The target, an archaeal DUF2769 domain-containing protein: MEKFLQIAKSMEGMSKEELAKSLEGKKSMCICGNCPSYDECTKNKEELLFCAIGKSECMITMKGCVCPSCPVTSDMGLTHSYFCTRGSEKQQRGM

The starting antibody Fv: VH: DVQLKQSGSSLVQPSQSLSVTCTVSGFSLTIHQDHWVRQSPGKGLEWLGVIWEEDFTLYNAAFISRLSITKDNSKSQVFFKMNSLQARDTAIYYCARQTTKPEYDHFKFYWGQGTSVTVSS VL: DIQVTQTPSSLSASLGGKVTITCKTSQDVKILLAWYQHKPGKGPRLLIHYATILQPGIPSRFSGSGSGRDYSFSISNLEPEDIATYYCLQFFTQGTFGGGTKLEIK

Backbone model:
Amino acid sequence: MEKFLQIAKSMEGMSKEELAKSLEGKKSMCICGNCPSYDECTKNKEELLFCAIGKSECMITMKGCVCPSCPVTSDMGLTHSYFCTRGSEKQQRGM
Amino acid sequence: DVQLKQSGSSLVQPSQSLSVTCTVSGFSLTIHQDHWVRQSPGKGLEWLGVIWEEDFTLYNAAFISRLSITKDNSKSQVFFKMNSLQARDTAIYYCARQTTKPEYDHFKFYWGQGTSVTVSS
Amino acid sequence: DIQVTQTPSSLSASLGGKVTITCKTSQDVKILLAWYQHKPGKGPRLLIHYATILQPGIPSRFSGSGSGRDYSFSISNLEPEDIATYYCLQFFTQGTFGGGTKLEIK
Repeated sequence: MEKFLQIAKSMEGMSKEELAKSLEGKKSMCICGNCPSYDECTKNKEELLFCAIGKSECMITMKGCVCPSCPVTSDMGLTHSYFCTRGSEKQQRGM
Repeated sequence: DVQLKQSGSSLVQPSQSLSVTCTVSGFSLTIHQDHWVRQSPGKGLEWLGVIWEEDFTLYNAAFISRLSITKDNSKSQVFFKMNSLQARDTAIYYCARQTTKPEYDHFKFYWGQGTSVTVSS
Repeated sequence: DIQVTQTPSSLSASLGGKVTITCKTSQDVKILLAWYQHKPGKGPRLLIHYATILQPGIPSRFSGSGSGRDYSFSISNLEPEDIATYYCLQFFTQGTFGGGTKLEIK
């Protein structure tokens, strides 16, 4: 089973508290705040972890994507990118 | 599986342009970014820039005024052009692909064979 | 731009010995720092990713540590095949290599 699918299945088995703690840990590894595309809107809203949480509420003008180099990509086995404008890994897989 | 083949001129006159084409095979068209790196005798490795599959680019600030990276996804080709070459630009120029596909190693770049470029004085 | 200062620029060490190379970045790169081995006529070889994680197939005598702006790379039990130039690479934003460390073994 692919790494992301194993992790997604594992997260479905978590309690609400376990999931929140897991997501908070992933935010600490998140590098979205230093992406060329991270703007004042995303900064002011303190948005992170688009790959797991979903598309930004902001109107982002893309200037590149650092997600392939992000520790969360390796940690979760992510295969997509541009999460801040295209949605989470699950959403981009149609899950 | 994944192979990057580079083609382009190896001898350049001062103030002329360098063009290198990187052709990728053994890779399905998915999310990727293509980097360009050079290795010069006195300076070692220098990162030059990157292009994403949607044509976004980011360039090393020292090169931004004379560097252009473009691509043709239908041919699996990335084009590197650098203008106004001088003797200090003599180096081996590499393309390298980074991908997020699960069957590829996220930590590994797939490197071209390099293009040895000499700028005669 | 993030500046990367790699020291020393060269090292000479004995077989079976240990060497340590450091990279200091001008700002926090949040462990997005890799270590590469480069030998003439070959493309760079990734040894360590995310400051501490060994690539598959890389011997455990290679190690990395650090966080923030300060990163270290060590090779213990030096072998003849370790003769190379070593580079750190920050990839937090655009990539920046350190200046390199040429390792010689006596």

Residues are numbered sequentially along each chain. All structures and effects on binding described here came from computational prediction, not from experiments.

The site centred on the target's Gly64 to Pro71 stretch. Heavy-chain Trp52 lay against target Gly64 and Cys65, heavy-chain Gln33 and Thr100 met target Pro68, and the light chain covered target Ser69 and Pro71. On one flank, the heavy chain reached target Met62, Lys63, Thr79 to Tyr82, and Arg86. On the other, the light chain touched target Ile31 and Asn34.

The first design, heavy-chain H106R, left predicted binding about the same. Histidine had made no steady contact, whereas the longer arginine hydrogen-bonded to the target's Pro68 backbone and rested on its Thr73 and Ser74. These contacts brought no evident benefit, so the starting Fv remained the parent sequence, the best so far and the basis for the next design.

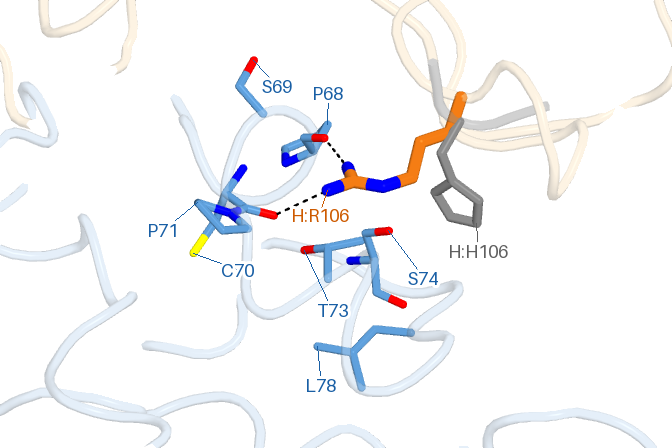
Heavy-chain H106R, with the old side chain gray, the new one orange, and target residues including Pro68, Thr73 and Ser74 blue. In every panel, a dashed line is a polar contact in that particular model; only those that persist from model to model count as bonds in the text.

Heavy-chain T100S with F107V also made little difference to predicted binding. Thr100 had touched target Pro68, while Phe107 had no consistent partner. The smaller replacements could not be placed reliably and were not kept.

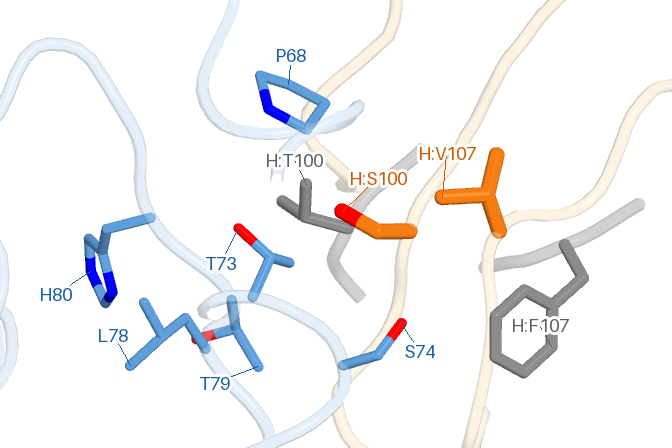
Heavy-chain T100S and F107V near target Pro68, Thr73 and Thr79.

Combining heavy-chain W52E, T100S and P102E weakened predicted binding. The original residues had covered target Gly64, Cys65, Pro68 and Thr79, with Trp52 also hydrogen-bonding to the Cys65 backbone. Trading a broad aromatic ring for a charge was plausibly costly, but the new pose was uncertain and the effects could not be separated.

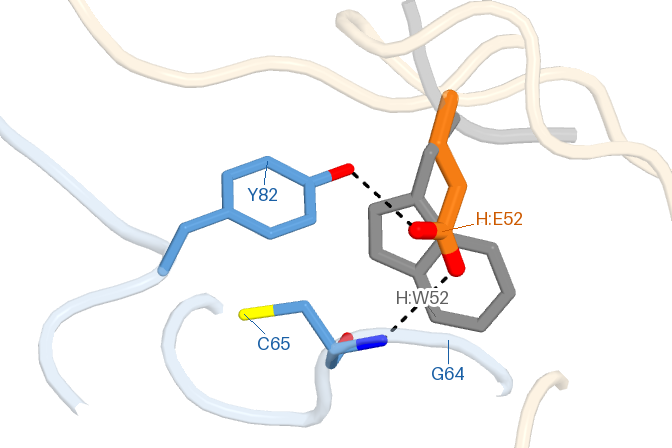
Heavy-chain W52E beside target Gly64, Cys65 and Tyr82.

With light-chain K30L and F91H, predicted binding was weaker. Lys30 had grazed target Cys30 and Asn34, and Phe91 had leaned on target Ser69. No dependable structure emerged to show which replacement mattered.

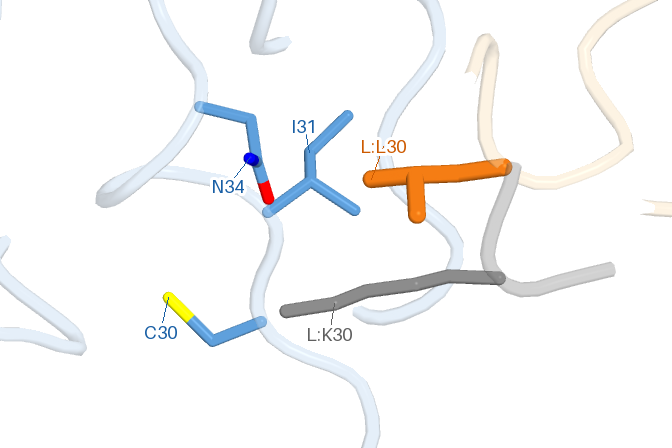
Light-chain K30L near target Cys30, Ile31 and Asn34.

Heavy-chain Q33E alone gave weaker predicted binding. Glutamine had sat against target Pro68. Glutamate has nearly the same shape, so the cost of burying a charge beside a nonpolar ring was a reasonable explanation, although its placement was unresolved.

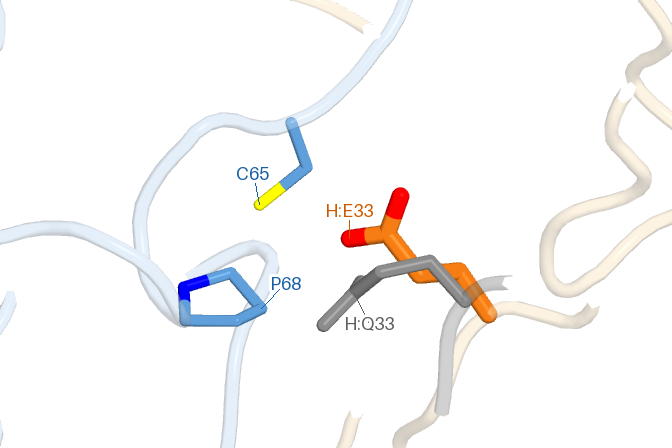
Heavy-chain Q33E beside target Cys65 and Pro68.

Light-chain L32V strengthened predicted binding. Leucine had contacted target Ile31 and Pro71, while valine settled against target Ser69 and Pro71. Elsewhere, heavy-chain His106 reached target Thr73, and light-chain Lys30 hydrogen-bonded to the target's Cys30 backbone. The shorter side chain may have let the surfaces fit more closely. This design became the parent sequence.

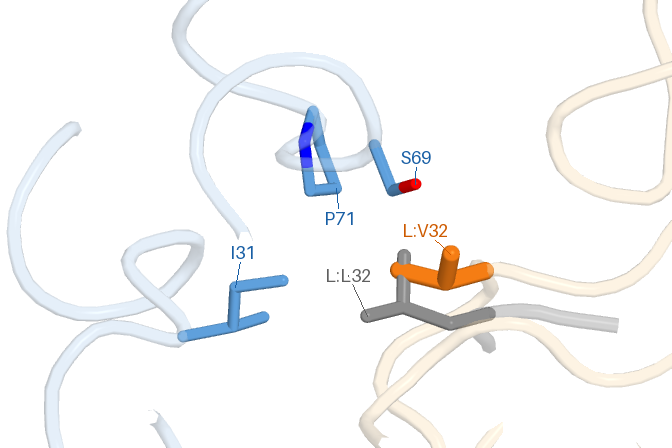
Light-chain L32V with target Ile31, Ser69 and Pro71.

After heavy-chain T100V, predicted binding was essentially unchanged, and threonine stayed. Both similarly shaped side chains rested on target Pro68, suggesting that the threonine hydroxyl contributed little.

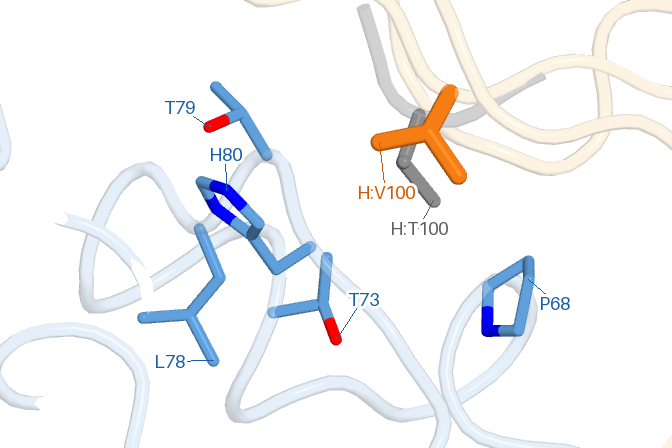
Heavy-chain T100V near target Pro68 and Thr79.

Heavy-chain F56Y produced stronger predicted binding and was carried forward. Phenylalanine had touched target Met62, Lys63, Gly64 and Tyr82, of which tyrosine kept only Lys63. Heavy-chain Glu54 exchanged its salt bridge with target Arg86 for a hydrogen bond to the target's Gly64 backbone, and heavy-chain Gln33 left target Pro68. The added hydroxyl may have shifted the loop, but the contacts did not clearly explain the gain.

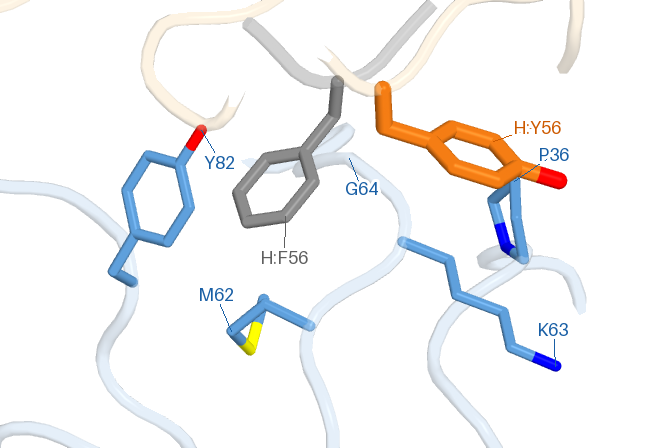
Heavy-chain F56Y among target Met62, Lys63, Gly64 and Tyr82.

Pairing heavy-chain Y56W with light-chain Y50R made predicted binding weaker. Tryptophan recovered the broader contacts of phenylalanine, and heavy-chain Glu54 returned to its salt bridge. Arginine still touched target Pro71 and Ser74 but lost Tyr50's packing and backbone hydrogen bonds at target Ser69 and Cys70. Heavy-chain Thr100 also lost a hydrogen bond to the target's Thr79 backbone. Removing Tyr50 was a plausible cause, though neither substitution was tested alone.

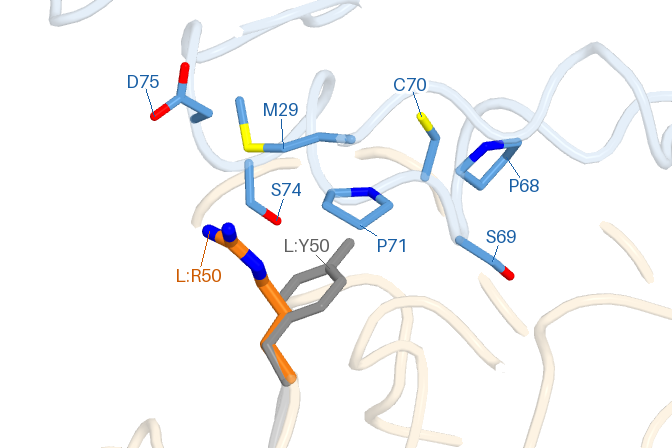
Light-chain Y50R beside target Ser69, Cys70, Pro71 and Ser74.

Heavy-chain I31V together with light-chain F92L led to stronger predicted binding, and both entered the parent sequence. Valine retained target Tyr82 while giving up target His80 and Ser81. Leucine covered target Ile31 and Asn34 as phenylalanine had, and light-chain Lys30 moved its hydrogen bond from the target's Cys30 backbone to its Asn34. Less bulk on the flanks may have eased the fit, but the credit belonged to the pair.

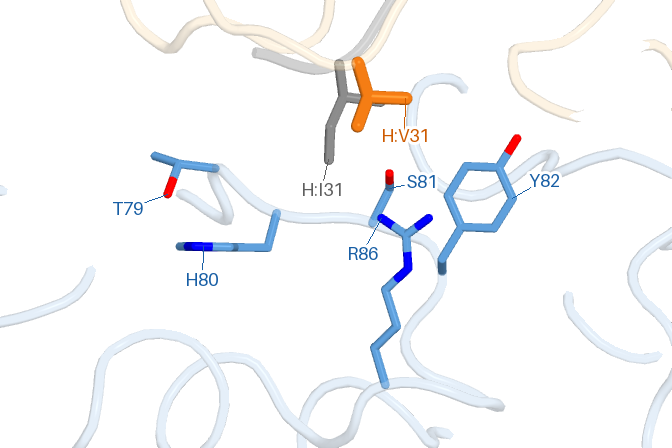
Heavy-chain I31V near target His80, Ser81 and Tyr82.

Heavy-chain H106R, made on this parent sequence, left predicted binding level and was not adopted. Histidine had by now been touching target Pro68 and Thr73. Arginine, a versatile hydrogen-bond donor, engaged the backbone of target Cys67, Pro68, Thr73 and Leu78. Shifts elsewhere may have offset this, since heavy-chain Val31 lost target Tyr82 and heavy-chain Glu54 traded target Met62 and Gly64 for Arg86.

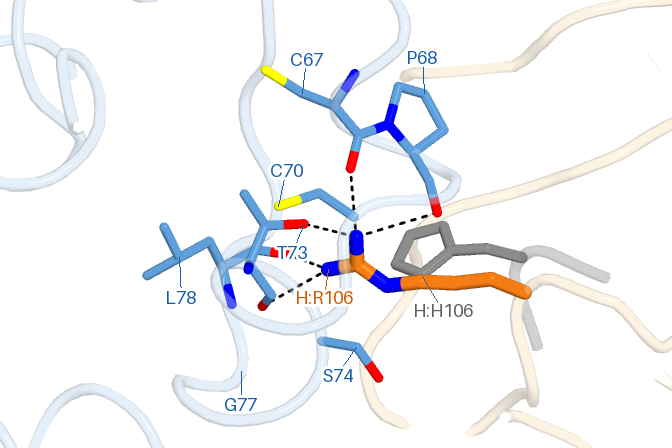
Heavy-chain H106R with target Cys67, Pro68, Thr73 and Leu78.

Heavy-chain E103D had no appreciable effect on predicted binding and was set aside. Neither acidic side chain made steady contact with the target.

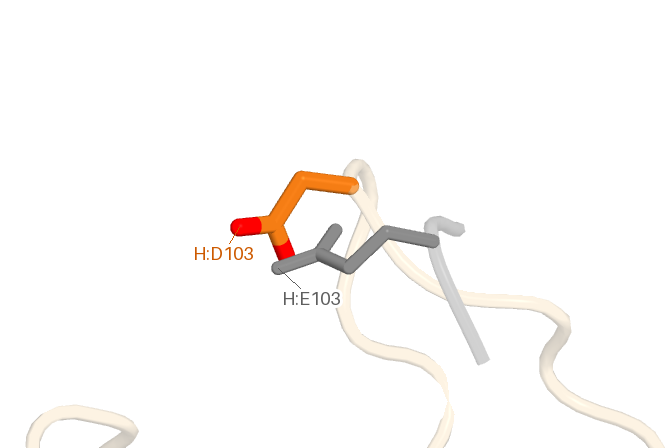
Heavy-chain E103D, with no target residue close enough to draw.

With heavy-chain E53M, predicted binding held steady, and the parent sequence stood. Glutamate had formed a salt bridge with target Arg86, whereas methionine only brushed target Tyr82. That charge pair therefore appeared dispensable, as salt bridges can be when water competes for both partners.

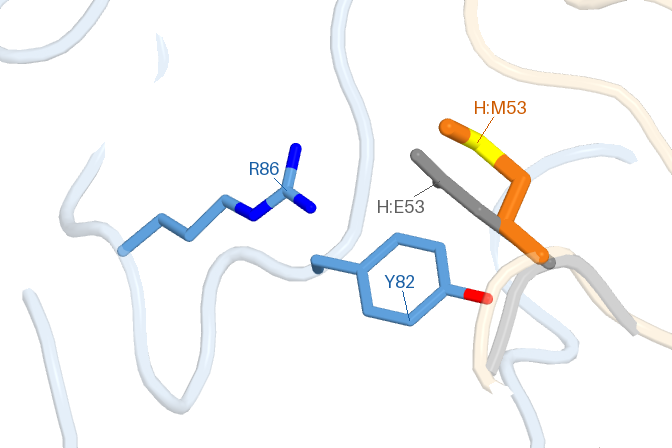
Heavy-chain E53M near target Tyr82 and Arg86.

The design carrying heavy-chain E53D, E54L and P102N was predicted to bind more weakly. Asp53 hydrogen-bonded to target Tyr82 in place of the Arg86 salt bridge. Leu54 preserved packing on target Met62 and Tyr82 but lacked glutamate's hydrogen bonds to target Gly64 and Tyr82. Asn102 scarcely reached target Thr79, where proline had rested, and light-chain Lys30 lost its bond to target Asn34. Any of these losses could have contributed.

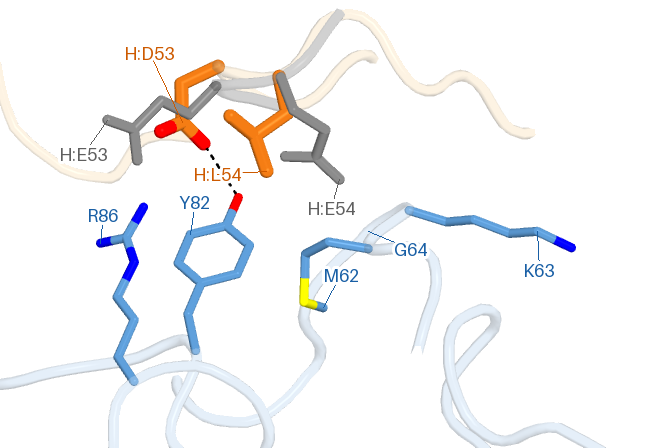
Heavy-chain E54L and E53D among target Met62, Gly64, Tyr82 and Arg86.

Heavy-chain Y56L and H106R, combined with light-chain T93V, strengthened predicted binding and formed the new parent sequence. Leu56 touched target Met62 as well as Lys63. Arg106 again bonded to the target backbone at Cys67, Pro68, Thr73 and Leu78, and Val93 extended threonine's contact with target Asn34 to the nonpolar Pro36 and Val66. Heavy-chain Gln33 regained target Pro68 and the light-chain Phe91 backbone bonded to target Ser69, although heavy-chain Val31 and Glu54 lost contacts. Since H106R alone had been neutral, the gain probably involved its companions.

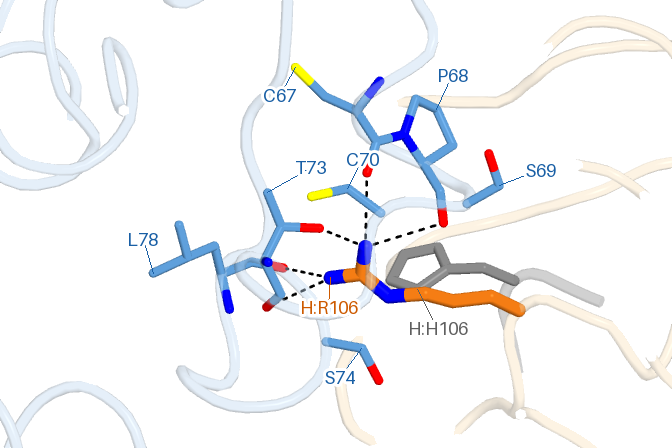
Heavy-chain H106R beside target Cys67, Pro68, Thr73, Ser74 and Leu78.

Light-chain V32A made predicted binding far weaker. Alanine lost valine's hold on target Ser69 and Pro71, although light-chain Ile31 now touched that proline. Heavy-chain Arg106 also lost its backbone hydrogen bonds to target Cys67, Pro68 and Thr73. Light-chain position 32 thus seemed to help seat both chains, with leucine too long and alanine too short.

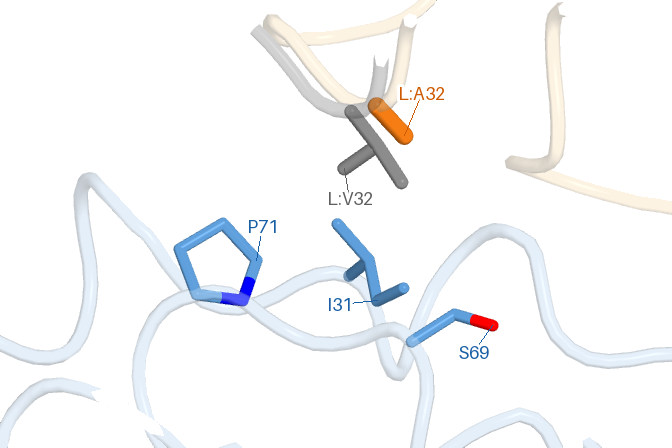
Light-chain V32A with target Ile31, Ser69 and Pro71.

The light-chain reversion V93T left predicted binding much as it was, and valine was retained. Threonine kept target Asn34 but not Pro36 or Val66. That extra packing apparently mattered little, which pointed to heavy-chain Leu56, alone or with Arg106, as the likelier source of the earlier gain.

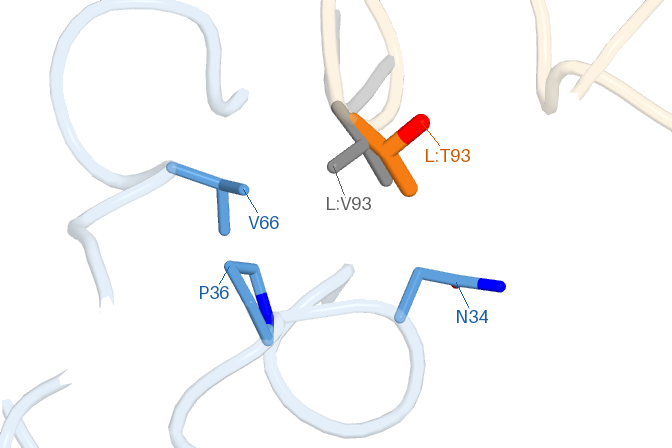
Light-chain V93T near target Asn34, Pro36 and Val66.

The best design overall carried heavy-chain I31V, F56L and H106R with light-chain L32V, F92L and T93V. Its predicted binding was far stronger than that of the starting Fv, and its interface was modelled with confidence.

Its sequence: VH: DVQLKQSGSSLVQPSQSLSVTCTVSGFSLTVHQDHWVRQSPGKGLEWLGVIWEEDLTLYNAAFISRLSITKDNSKSQVFFKMNSLQARDTAIYYCARQTTKPEYDRFKFYWGQGTSVTVSS VL: DIQVTQTPSSLSASLGGKVTITCKTSQDVKIVLAWYQHKPGKGPRLLIHYATILQPGIPSRFSGSGSGRDYSFSISNLEPEDIATYYCLQFLVQGTFGGGTKLEIK

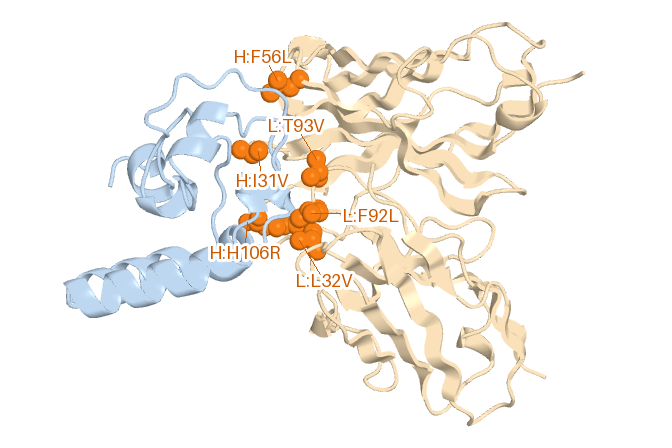
The whole final complex, with the target pale blue, the binder pale orange and side chains that differ from the start as orange spheres.

Above all, the predictions favored a close fit around target Pro68 to Pro71. The clearest preference was for valine at light-chain position 32, alongside neutral glutamine over glutamate at heavy-chain position 33. Light-chain Tyr50 and heavy-chain Trp52 combined aromatic packing with hydrogen bonds to the target backbone, though each was replaced only in combination. Heavy-chain Arg106 added further backbone bonds but gave no gain by itself.

On the flanks, the favored combinations used modest aliphatic side chains: valine at heavy-chain position 31, and leucine at heavy-chain position 56 and light-chain position 92. Heavy-chain positions 53, 100 and 103 and light-chain position 93 tolerated the single substitutions tried. The predictions argued against shrinking light-chain Val32, placing a negative charge at heavy-chain position 33 and, less certainly, exchanging the central aromatics for charged residues.